Biochemist: How does an antibody grip a surface where greasy side chains lie among charged ones? Burying the former pays, but stripping water from the latter costs energy. Our target is a polymerase beta nucleotidyltransferase domain-containing protein from Butyrivibrio.

The target sequence: MMIATKYSIKEIKDMVRSLVEKYSADGAVIFGSYARGDATEDSDIDVMIIGGQYFDPTDVFCIADELYDISGKQVDVYEEREIDRNSEFFRNILKDGVKV

The starting Fv: VH: QVQLQQSGAELMKPGASVKISCKATGYTVTSYEMEWVKQRPGHGLEWIGEILPYSGRTHYNEKFKGKATFTADKSSNTAYMQLSSLTSEDSAVYYCARGGFSLFSGFAYWGQGTSVTVSS VL: DIKMTQSPSSMYASLGERVTITCKASQDIFNALNWFQQKPGKSPKTLIYRASNLADGVPSRFSGSGSGQDYSLTISSLEYEDMGIYYCLQNLQYPLTFGSGTKLEIK

Computed backbone of the complex, before any changes:
């Protein structure tokens, strides 16, 4: 029963922080509409994981599943090593992103 | 504890190739990018490029494309840089450093440096 | 390529003095900036990552600040062991680029 819900940035940060700790990542950055402050009830949750030494990159799939289960939202989860640094996509994450 | 141990100094002839090793201890080499940096005597630091040994993905500074080639060997936990067609401009100290993917960690650990001298 | 303009190129300072070294990027680098110290005959040592985060084992007298294009490294009270060359690095995008360095000497 996940009719369009708009979370606060604090709520998204709290959900993501618990997963960062659970999966032994170094951190995360929320980006996209929630980070910009222009999210709607239909907006996806967009997250970049800062994996670090103990993080298994394949765990992004587990994080995505759990974040979907918690939030009821479509989610996009990336680990920073898979993102092209020279892309406009990466630059926008840095410009707009909110550290968890 | 993390340590990067580089191979020893090299005295080389022009036109030769040299392969510098960077052995990691205290972590698995596939977990982080390995950065390579050049420092000429009396000059600053210059980024050569990086390899992520997990995938083999590399990025080279355009200045060093064709000059430097990165490889890694998971079984020996060692990264390598080969420099080809050596000239006097290649005389420098070369460092490996553990990348962390760029923004939030990185260059936390450096090798001790490998001096390469190219005679004329 | 992002150009890093570091200043001053060299300086003298007294023990206990507050020292500030600056780097200016040719474009916004979104705090993707590291500071390094290199003592004579040694490899570089990371002091600061992501503009303001102190690396493990680095004394608290070191701090980093800035945003956008303008960044600073500050030593709050200079100690003799702080002599060396300091470099900034932008690690936002390829190619990664260093500043030209600042040589810090004790007078």
């Amino acid at each position: 029963m996940m009719i369009a819900t708009k979370y606060s940035i604090k709520e998204i940060k709290d959900m993501v922080r618990s997963l960062v700790e659970k999966y032994s990542a170094d951190g995360a950055v929320i980006f996209g509409s929630y980070a910009r402050g222009d999210a709607t009830e239909d907006s996806d949750i967009d997250v970049m994981i800062i994996g670090g030494q103990y993080f298994d990159p394949t765990d992004v799939f587990c994080i995505a599943d759990e974040l979907y289960d918690i939030s009821g939202k479509q989610v996009d989860v990336y680990e920073e090593r898979e993102i092209d640094r020279n892309s406009e996509f990466f630059r926008n994450i840095l410009k707009d992103g909110v550290k968890v | 504890q993390v340590q990067l141990q580089q191979s020893g100094a090299e005295l080389m002839k022009p036109g030769a190739s040299v392969k510098i090793s960077c052995k990691a201890t205290g972590y698995t080499v596939t977990s982080y990018e390995m950065e390579w940096v050049k420092q000429r005597p009396g000059h600053g630091l210059e980024w050569i490029g990086e390899i992520l040994p997990y995938s083999g993905r590399t990025h080279y500074n355009e200045k060093f494309k064709g000059k430097a080639t990165f490889t890694a060997d998971k079984s020996s936990n060692t990264a390598y840089m080969q420099l080809s067609s050596l000239t006097s401009e290649d005389s420098a100290v070369y460092y490996c450093a553990r990348g962390g993917f760029s923004l939030f960690s990185g260059f936390a650990y450096w090798g001790q440096g490998t001096s390469v001298t190219v005679s004329s | 390529d992002i150009k890093m303009t570091q200043s001053p190129s060299s300086m003298y300072a007294s023990l206990g003095e507050r020292v500030t070294i600056t780097c200016k990027a040719s474009q916004d680098i979104f705090n993707a900036l590291n500071w390094f110290q290199q003592k004579p005959g040694k490899s570089p040592k990371t002091l600061i990552y992501r503009a303001s985060n102190l690396a493990d084992g680095v004394p608290s007298r070191f701090s980093g600040s800035g945003s956008g294009q303008d960044y600073s490294l500050t030593i709050s009270s200079l100690e003799y062991e702080d002599m060396g060359i300091y470099y900034c690095l932008q690690n936002l995008q390829y190619p990664l680029t260093f500043g030209s360095g600042t040589k810090l000497e004790i007078k």

Structural biologist: All structures and binding outcomes here come from computation, not measurement. Numbering is sequential along each chain; HC and LC mark the antibody's heavy and light chains, and unprefixed residues are the target's. Initially, HC L103 and HC F104 cover hydrophobic L94, V29 and I50, HC F101 lies against E80 and R85, and LC CDR3 meets R85 and N86.

Biochemist: The first round is HC G100Q+F101D+L103Y. What happens?

Structural biologist: It scores below the starting design. With no reliable pose, the new contacts are unknown. The substitutions replace two hydrophobic interface residues and a flexible glycine in CDR3, and their effects can't be separated.

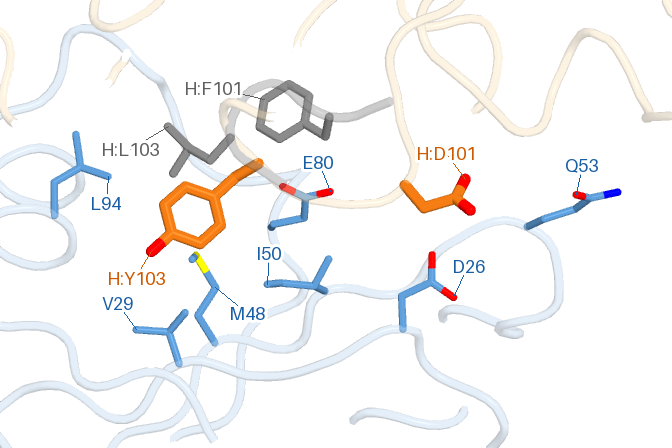
HC L103Y and HC F101D near I50, E80 and L94, with old side chains gray, new ones orange and target residues blue. Here and below, any dashes link polar atoms that lie close in one sampled model; the text follows the consensus of the predictions, so the two can differ.

Biochemist: And HC L103M with LC A32L?

Structural biologist: Predicted binding is stronger, making this the current lead. The pose shifts: where leucine met L94, HC M103 lies against E80, R85 and F90, its backbone hydrogen-bonding to E80. LC L32 grazes L94, which alanine didn't reach. Flexible methionine may fit this mixed surface better, though the pair shares the credit.

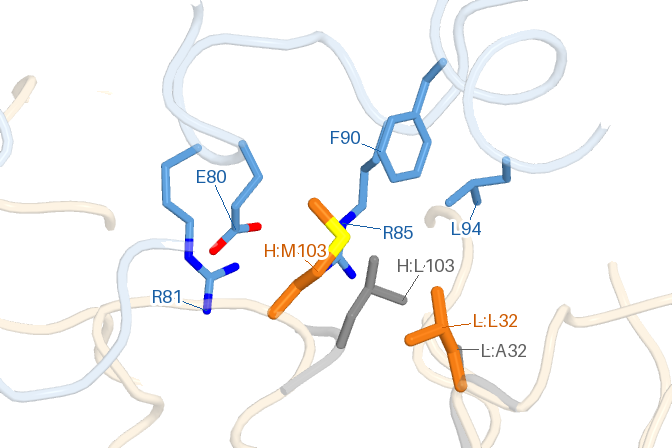
HC L103M and LC A32L near E80, R85, F90 and L94, with the old binder overlaid on the new pose.

Biochemist: What about HC F101R+S102P with LC F30K?

Structural biologist: That scores far below the current lead, and its placement is uncertain. Previously HC F101 covered G52 and Q53, HC S102 met E80, and LC F30 covered L94 and K95. Losing aromatic surface or constraining the loop with proline could each hurt.

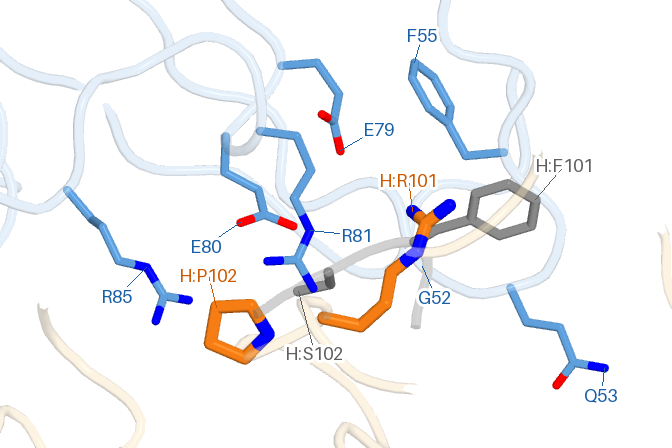
HC F101R and HC S102P overlaid on the earlier pose, near G52, Q53 and E80.

Biochemist: Next comes LC L92Q+Y94H+L96F.

Structural biologist: The trio is computed to be favorable and is carried forward. LC Q92 trades leucine's contact with F90 for one with L94 and a hydrogen bond to R91. LC H94 keeps the contact with R85 and the backbone bond to N86, while LC F96 rests against R85, which leucine only brushed. Aromatic rings pair well with arginine, which may contribute.

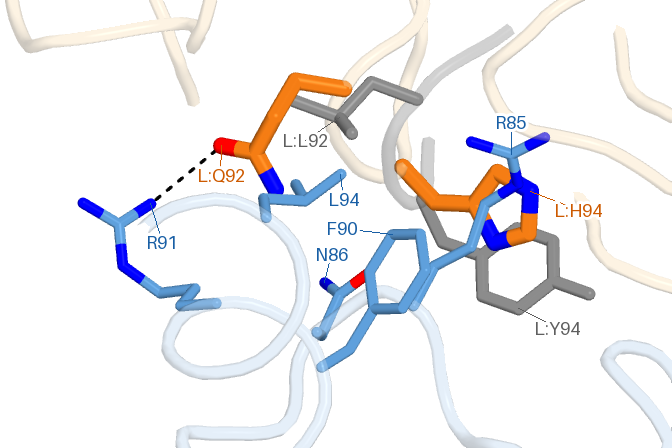
LC L92Q and LC Y94H beside R85, N86, R91 and L94.

Biochemist: How does HC Y54R+S102K with LC Q27F fare?

Structural biologist: Predicted binding is much weaker, with no dependable pose. HC Y54 had covered P57, HC S102 sat against I50 with a backbone bond to E80, and LC Q27 skimmed R91. Two added positive charges may suit this arginine-bearing site poorly.

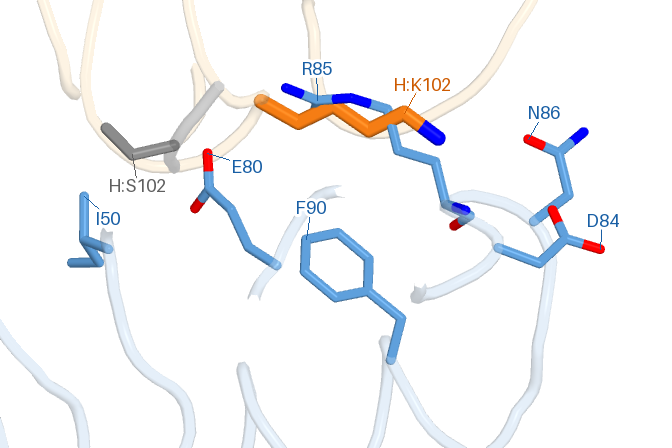
HC S102K overlaid on the earlier pose, near I50, E80 and R85.

Biochemist: And HC Y54T+F101K?

Structural biologist: It scores level with the current lead, which stays. Threonine loses tyrosine's contact with P57. HC K101 makes a backbone hydrogen bond to R81, where phenylalanine lay against E80 and R81. Both could be neutral, or they could cancel.

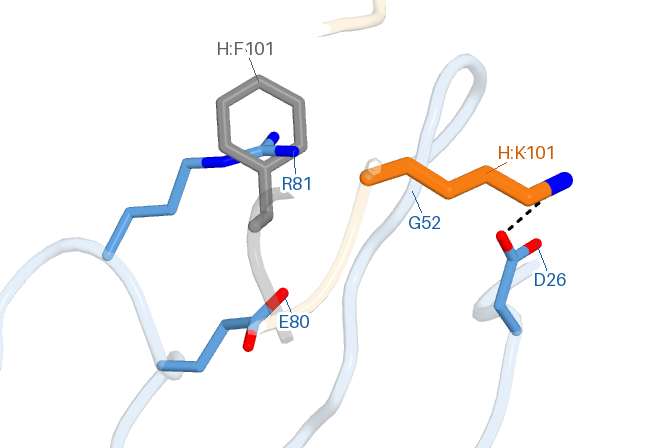
HC F101K near D26, E80 and R81.

Biochemist: What of HC F101W+S102K with LC N91D?

Structural biologist: It is computed to be strongly unfavorable, and no trustworthy pose emerges. The substitutions enlarge two residues beside E80 and put a charge on LC N91, whose backbone bonded to R85. Crowding is plausible but unproven.

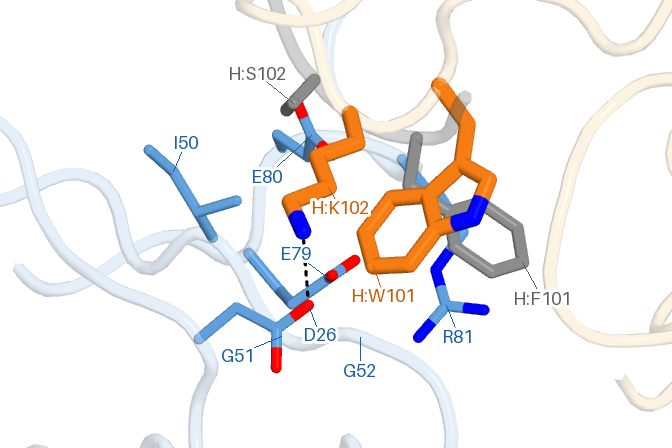
HC F101W and HC S102K near I50, E80 and R81.

Biochemist: Then HC Y32T+G100Q with LC F30Y?

Structural biologist: Predicted binding is about unchanged, so nothing is kept. HC T32 gives up Q53 and just brushes R81, while HC Q100 finds no steady partner. LC Y30 loses R91 but still covers L94 and K95, suggesting either ring can serve there.

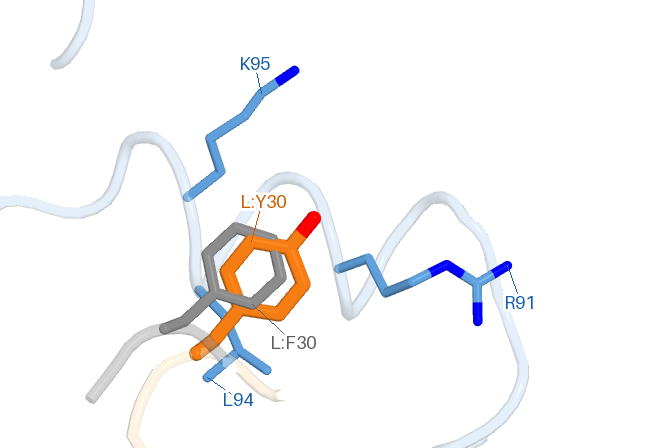
LC F30Y beside R91, L94 and K95.

Biochemist: What does removing two hydroxyls, HC Y32F+Y54F, do?

Structural biologist: It scores about the same, and the current lead stands. HC F32 loosens against Q53, while HC F54 still covers P57. Neither hydroxyl seems essential in this background.

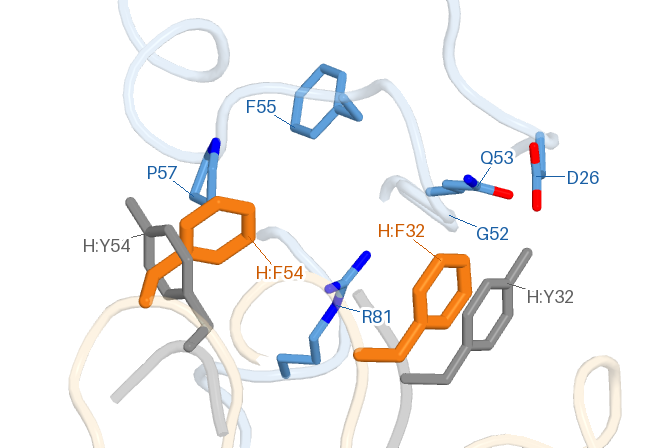
HC Y32F and HC Y54F near G52, Q53 and P57.

Biochemist: Now HC Y27L+F101D with LC H94Y.

Structural biologist: That is predicted to weaken binding greatly, leaving the pose unresolved. HC Y27 only grazed Q53, whereas HC F101 met E80 and R81, and LC H94 met R85 and N86. Aspartate near E80 might be repelled, as in the first round, but it never appears alone.

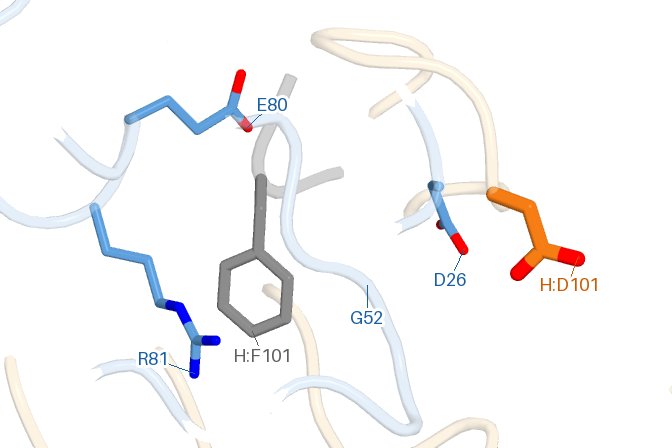
HC F101D overlaid on the earlier pose, near D26, E80 and R81.

Biochemist: And HC Y32L with LC N91W?

Structural biologist: The pair scores far below the current lead and can't be placed with confidence. HC Y32 touched Q53, and the LC N91 backbone bonded to R85. Since earlier variants tolerate replacing HC Y32, I suspect the bulky tryptophan.

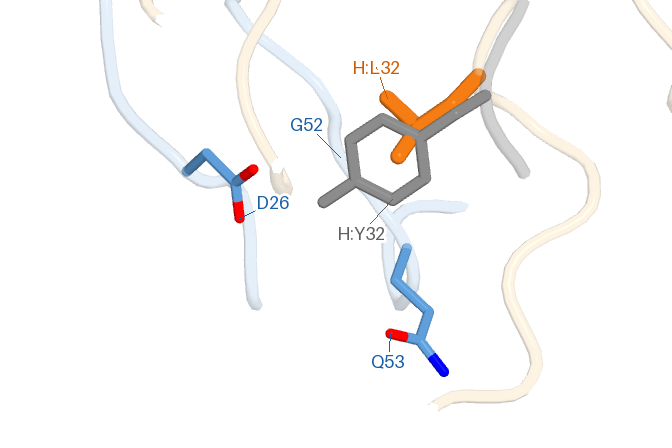
HC Y32L overlaid on the earlier pose, near G52 and Q53.

Biochemist: What about HC F101K alone?

Structural biologist: It is predicted to strengthen binding and becomes the current lead. Lysine only skims D26, I50, E80 and R81, where phenylalanine pressed on the last two. The gain may lie elsewhere: HC E33 forms a salt bridge with R81, HC P53 replaces HC L52 against R81, and HC Y54 hydrogen-bonds to the G52 backbone. By inference, HC Y54T masked this benefit earlier.

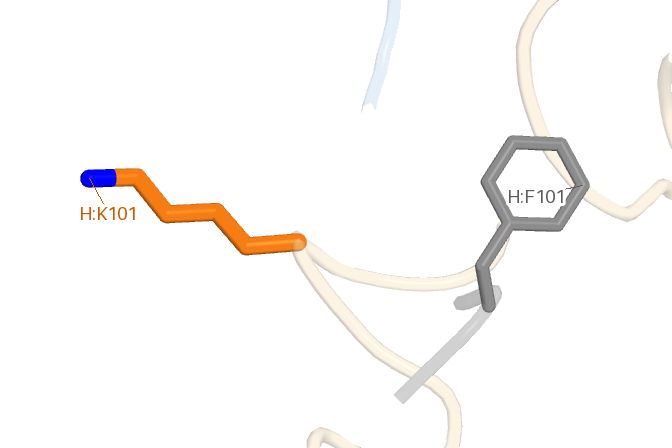
HC F101K, with the old binder overlaid on the new pose.

Biochemist: And LC H94R?

Structural biologist: Predicted binding is far weaker. Arginine keeps histidine's contact with R85 and backbone bond to N86, but brings a positive charge close to R85. Repulsion is the likely cost, since histidine can remain neutral.

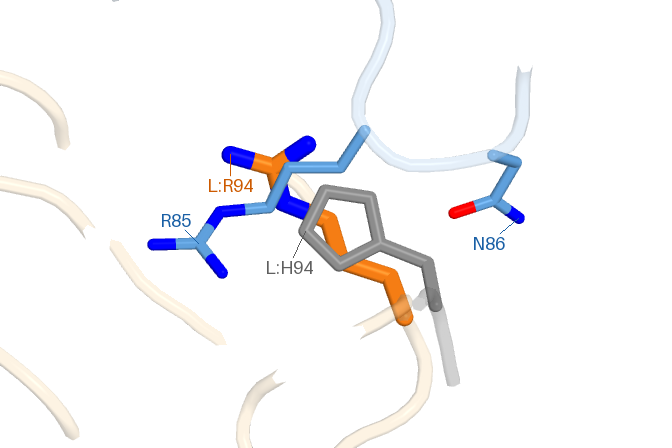
LC H94R beside R85 and N86.

Biochemist: What if tyrosine returns there, LC H94Y?

Structural biologist: It scores below the current lead. Its contacts with R85 and N86 match histidine's, but HC M103 loses a backbone hydrogen bond to R85. The larger ring may disturb how both chains hold that residue.

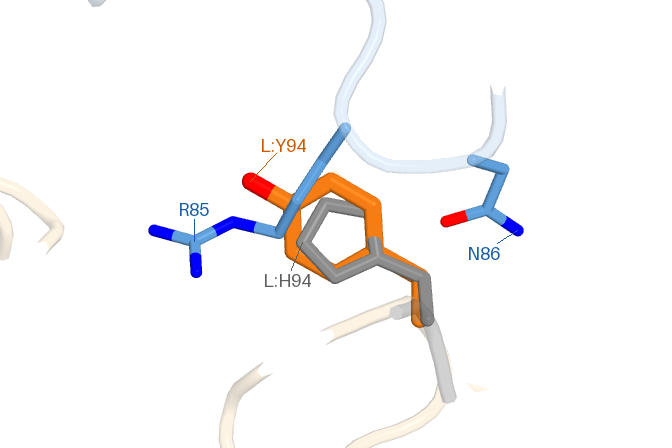
LC H94Y beside R85 and N86.

Biochemist: How about LC Q92F+F96W?

Structural biologist: That is computed to be highly unfavorable, with no credible pose. LC Q92 lay against L94 and LC F96 against R85. Enlarging both may overfill the space, though either could be responsible.

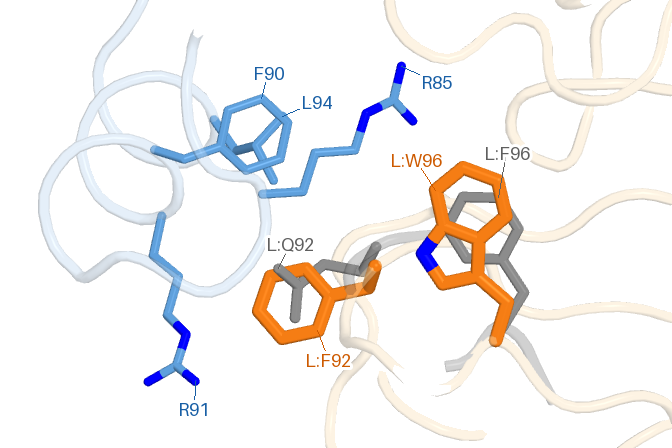
LC Q92F and LC F96W near R85, F90, R91 and L94.

Biochemist: And HC G100N+S102T?

Structural biologist: The pair is predicted to weaken binding. HC T102 sits more firmly on I50 than serine does, but HC N100 loses glycine's light touch on R81. The HC E33 salt bridge and the HC Y54 hydrogen bond also disappear, probably outweighing the extra packing.

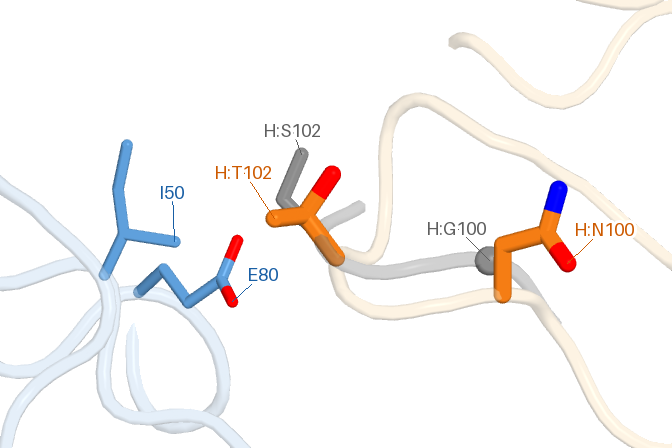
HC S102T and HC G100N near I50 and E80.

Biochemist: What does HC S102K with LC F30E give?

Structural biologist: It scores far lower, in a different pose. HC K102 leaves I50 and E80 to hydrogen-bond with the K95 backbone. LC E30 has no steady contact, where phenylalanine covered R91, L94 and K95. A complementary charge apparently doesn't replace that ring, although the lysine confounds the comparison.

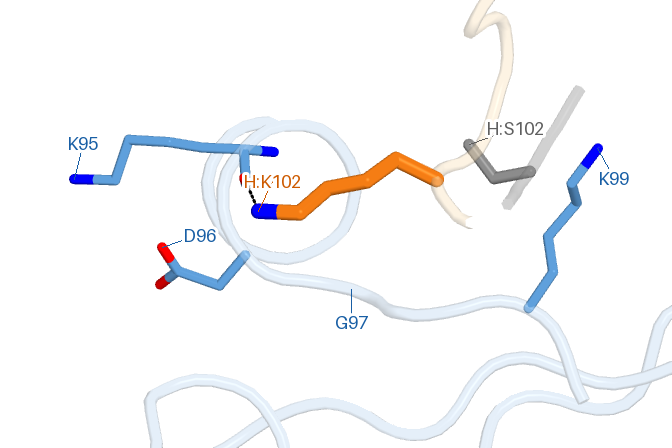
HC S102K near K95, D96 and K99, with the old binder overlaid on the new pose.

Biochemist: And HC S102D+F107I?

Structural biologist: Predicted binding is stronger, and both are kept. HC D102 brushes I50 and E80 just as serine does, and neither residue at HC 107 has a steady target contact. The contacts don't explain this gain.

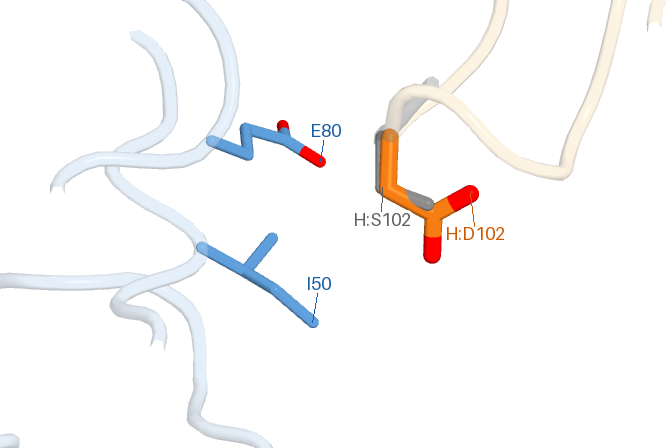
HC S102D near I50 and E80.

Biochemist: Which design comes out best overall?

Structural biologist: That last one, carrying HC F101K+S102D+L103M+F107I and LC A32L+L92Q+Y94H+L96F. It scores far above the start, with a confidently predicted interface.

Its sequence: VH: QVQLQQSGAELMKPGASVKISCKATGYTVTSYEMEWVKQRPGHGLEWIGEILPYSGRTHYNEKFKGKATFTADKSSNTAYMQLSSLTSEDSAVYYCARGGKDMFSGIAYWGQGTSVTVSS VL: DIKMTQSPSSMYASLGERVTITCKASQDIFNLLNWFQQKPGKSPKTLIYRASNLADGVPSRFSGSGSGQDYSLTISSLEYEDMGIYYCLQNQQHPFTFGSGTKLEIK

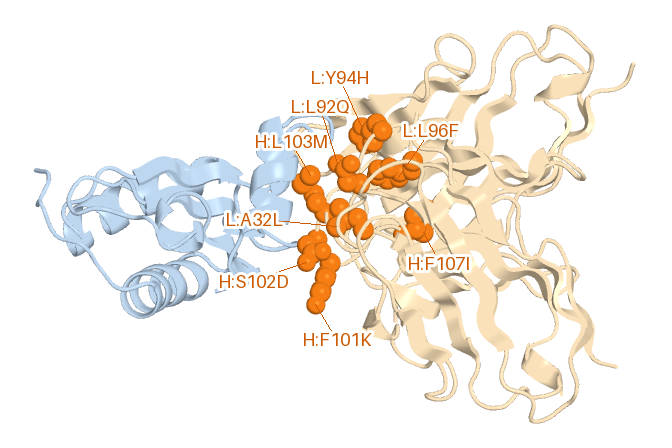
The final complex, with the target pale blue, the binder pale orange and substituted side chains as orange spheres.

Biochemist: So what does this target want from a binder?

Structural biologist: The predictions favor hydrophobic cover for its nonpolar patch: HC F104 on V29, M48, F90 and L94, HC M103 and LC L32 against F90, and an aromatic at LC 30 across R91, L94 and K95.

They also favor surrounding its arginines. R85 takes backbone hydrogen bonds from HC M103 and LC N91, and packing from LC F96 and LC H94, where histidine beats both tyrosine and arginine. R81 pairs with acidic HC E33, while nearby HC Y54 engages G52 and P57. Lysine is preferred to phenylalanine at HC 101, despite ending up near K99.

Avoid positive charge at LC 94. Be wary, too, of lysine at HC 102, aspartate at HC 101 and bulky aromatics added to LC CDR3 at 91, 92 or tryptophan at 96, although these score poorly only in combinations that leave their individual effects unknown.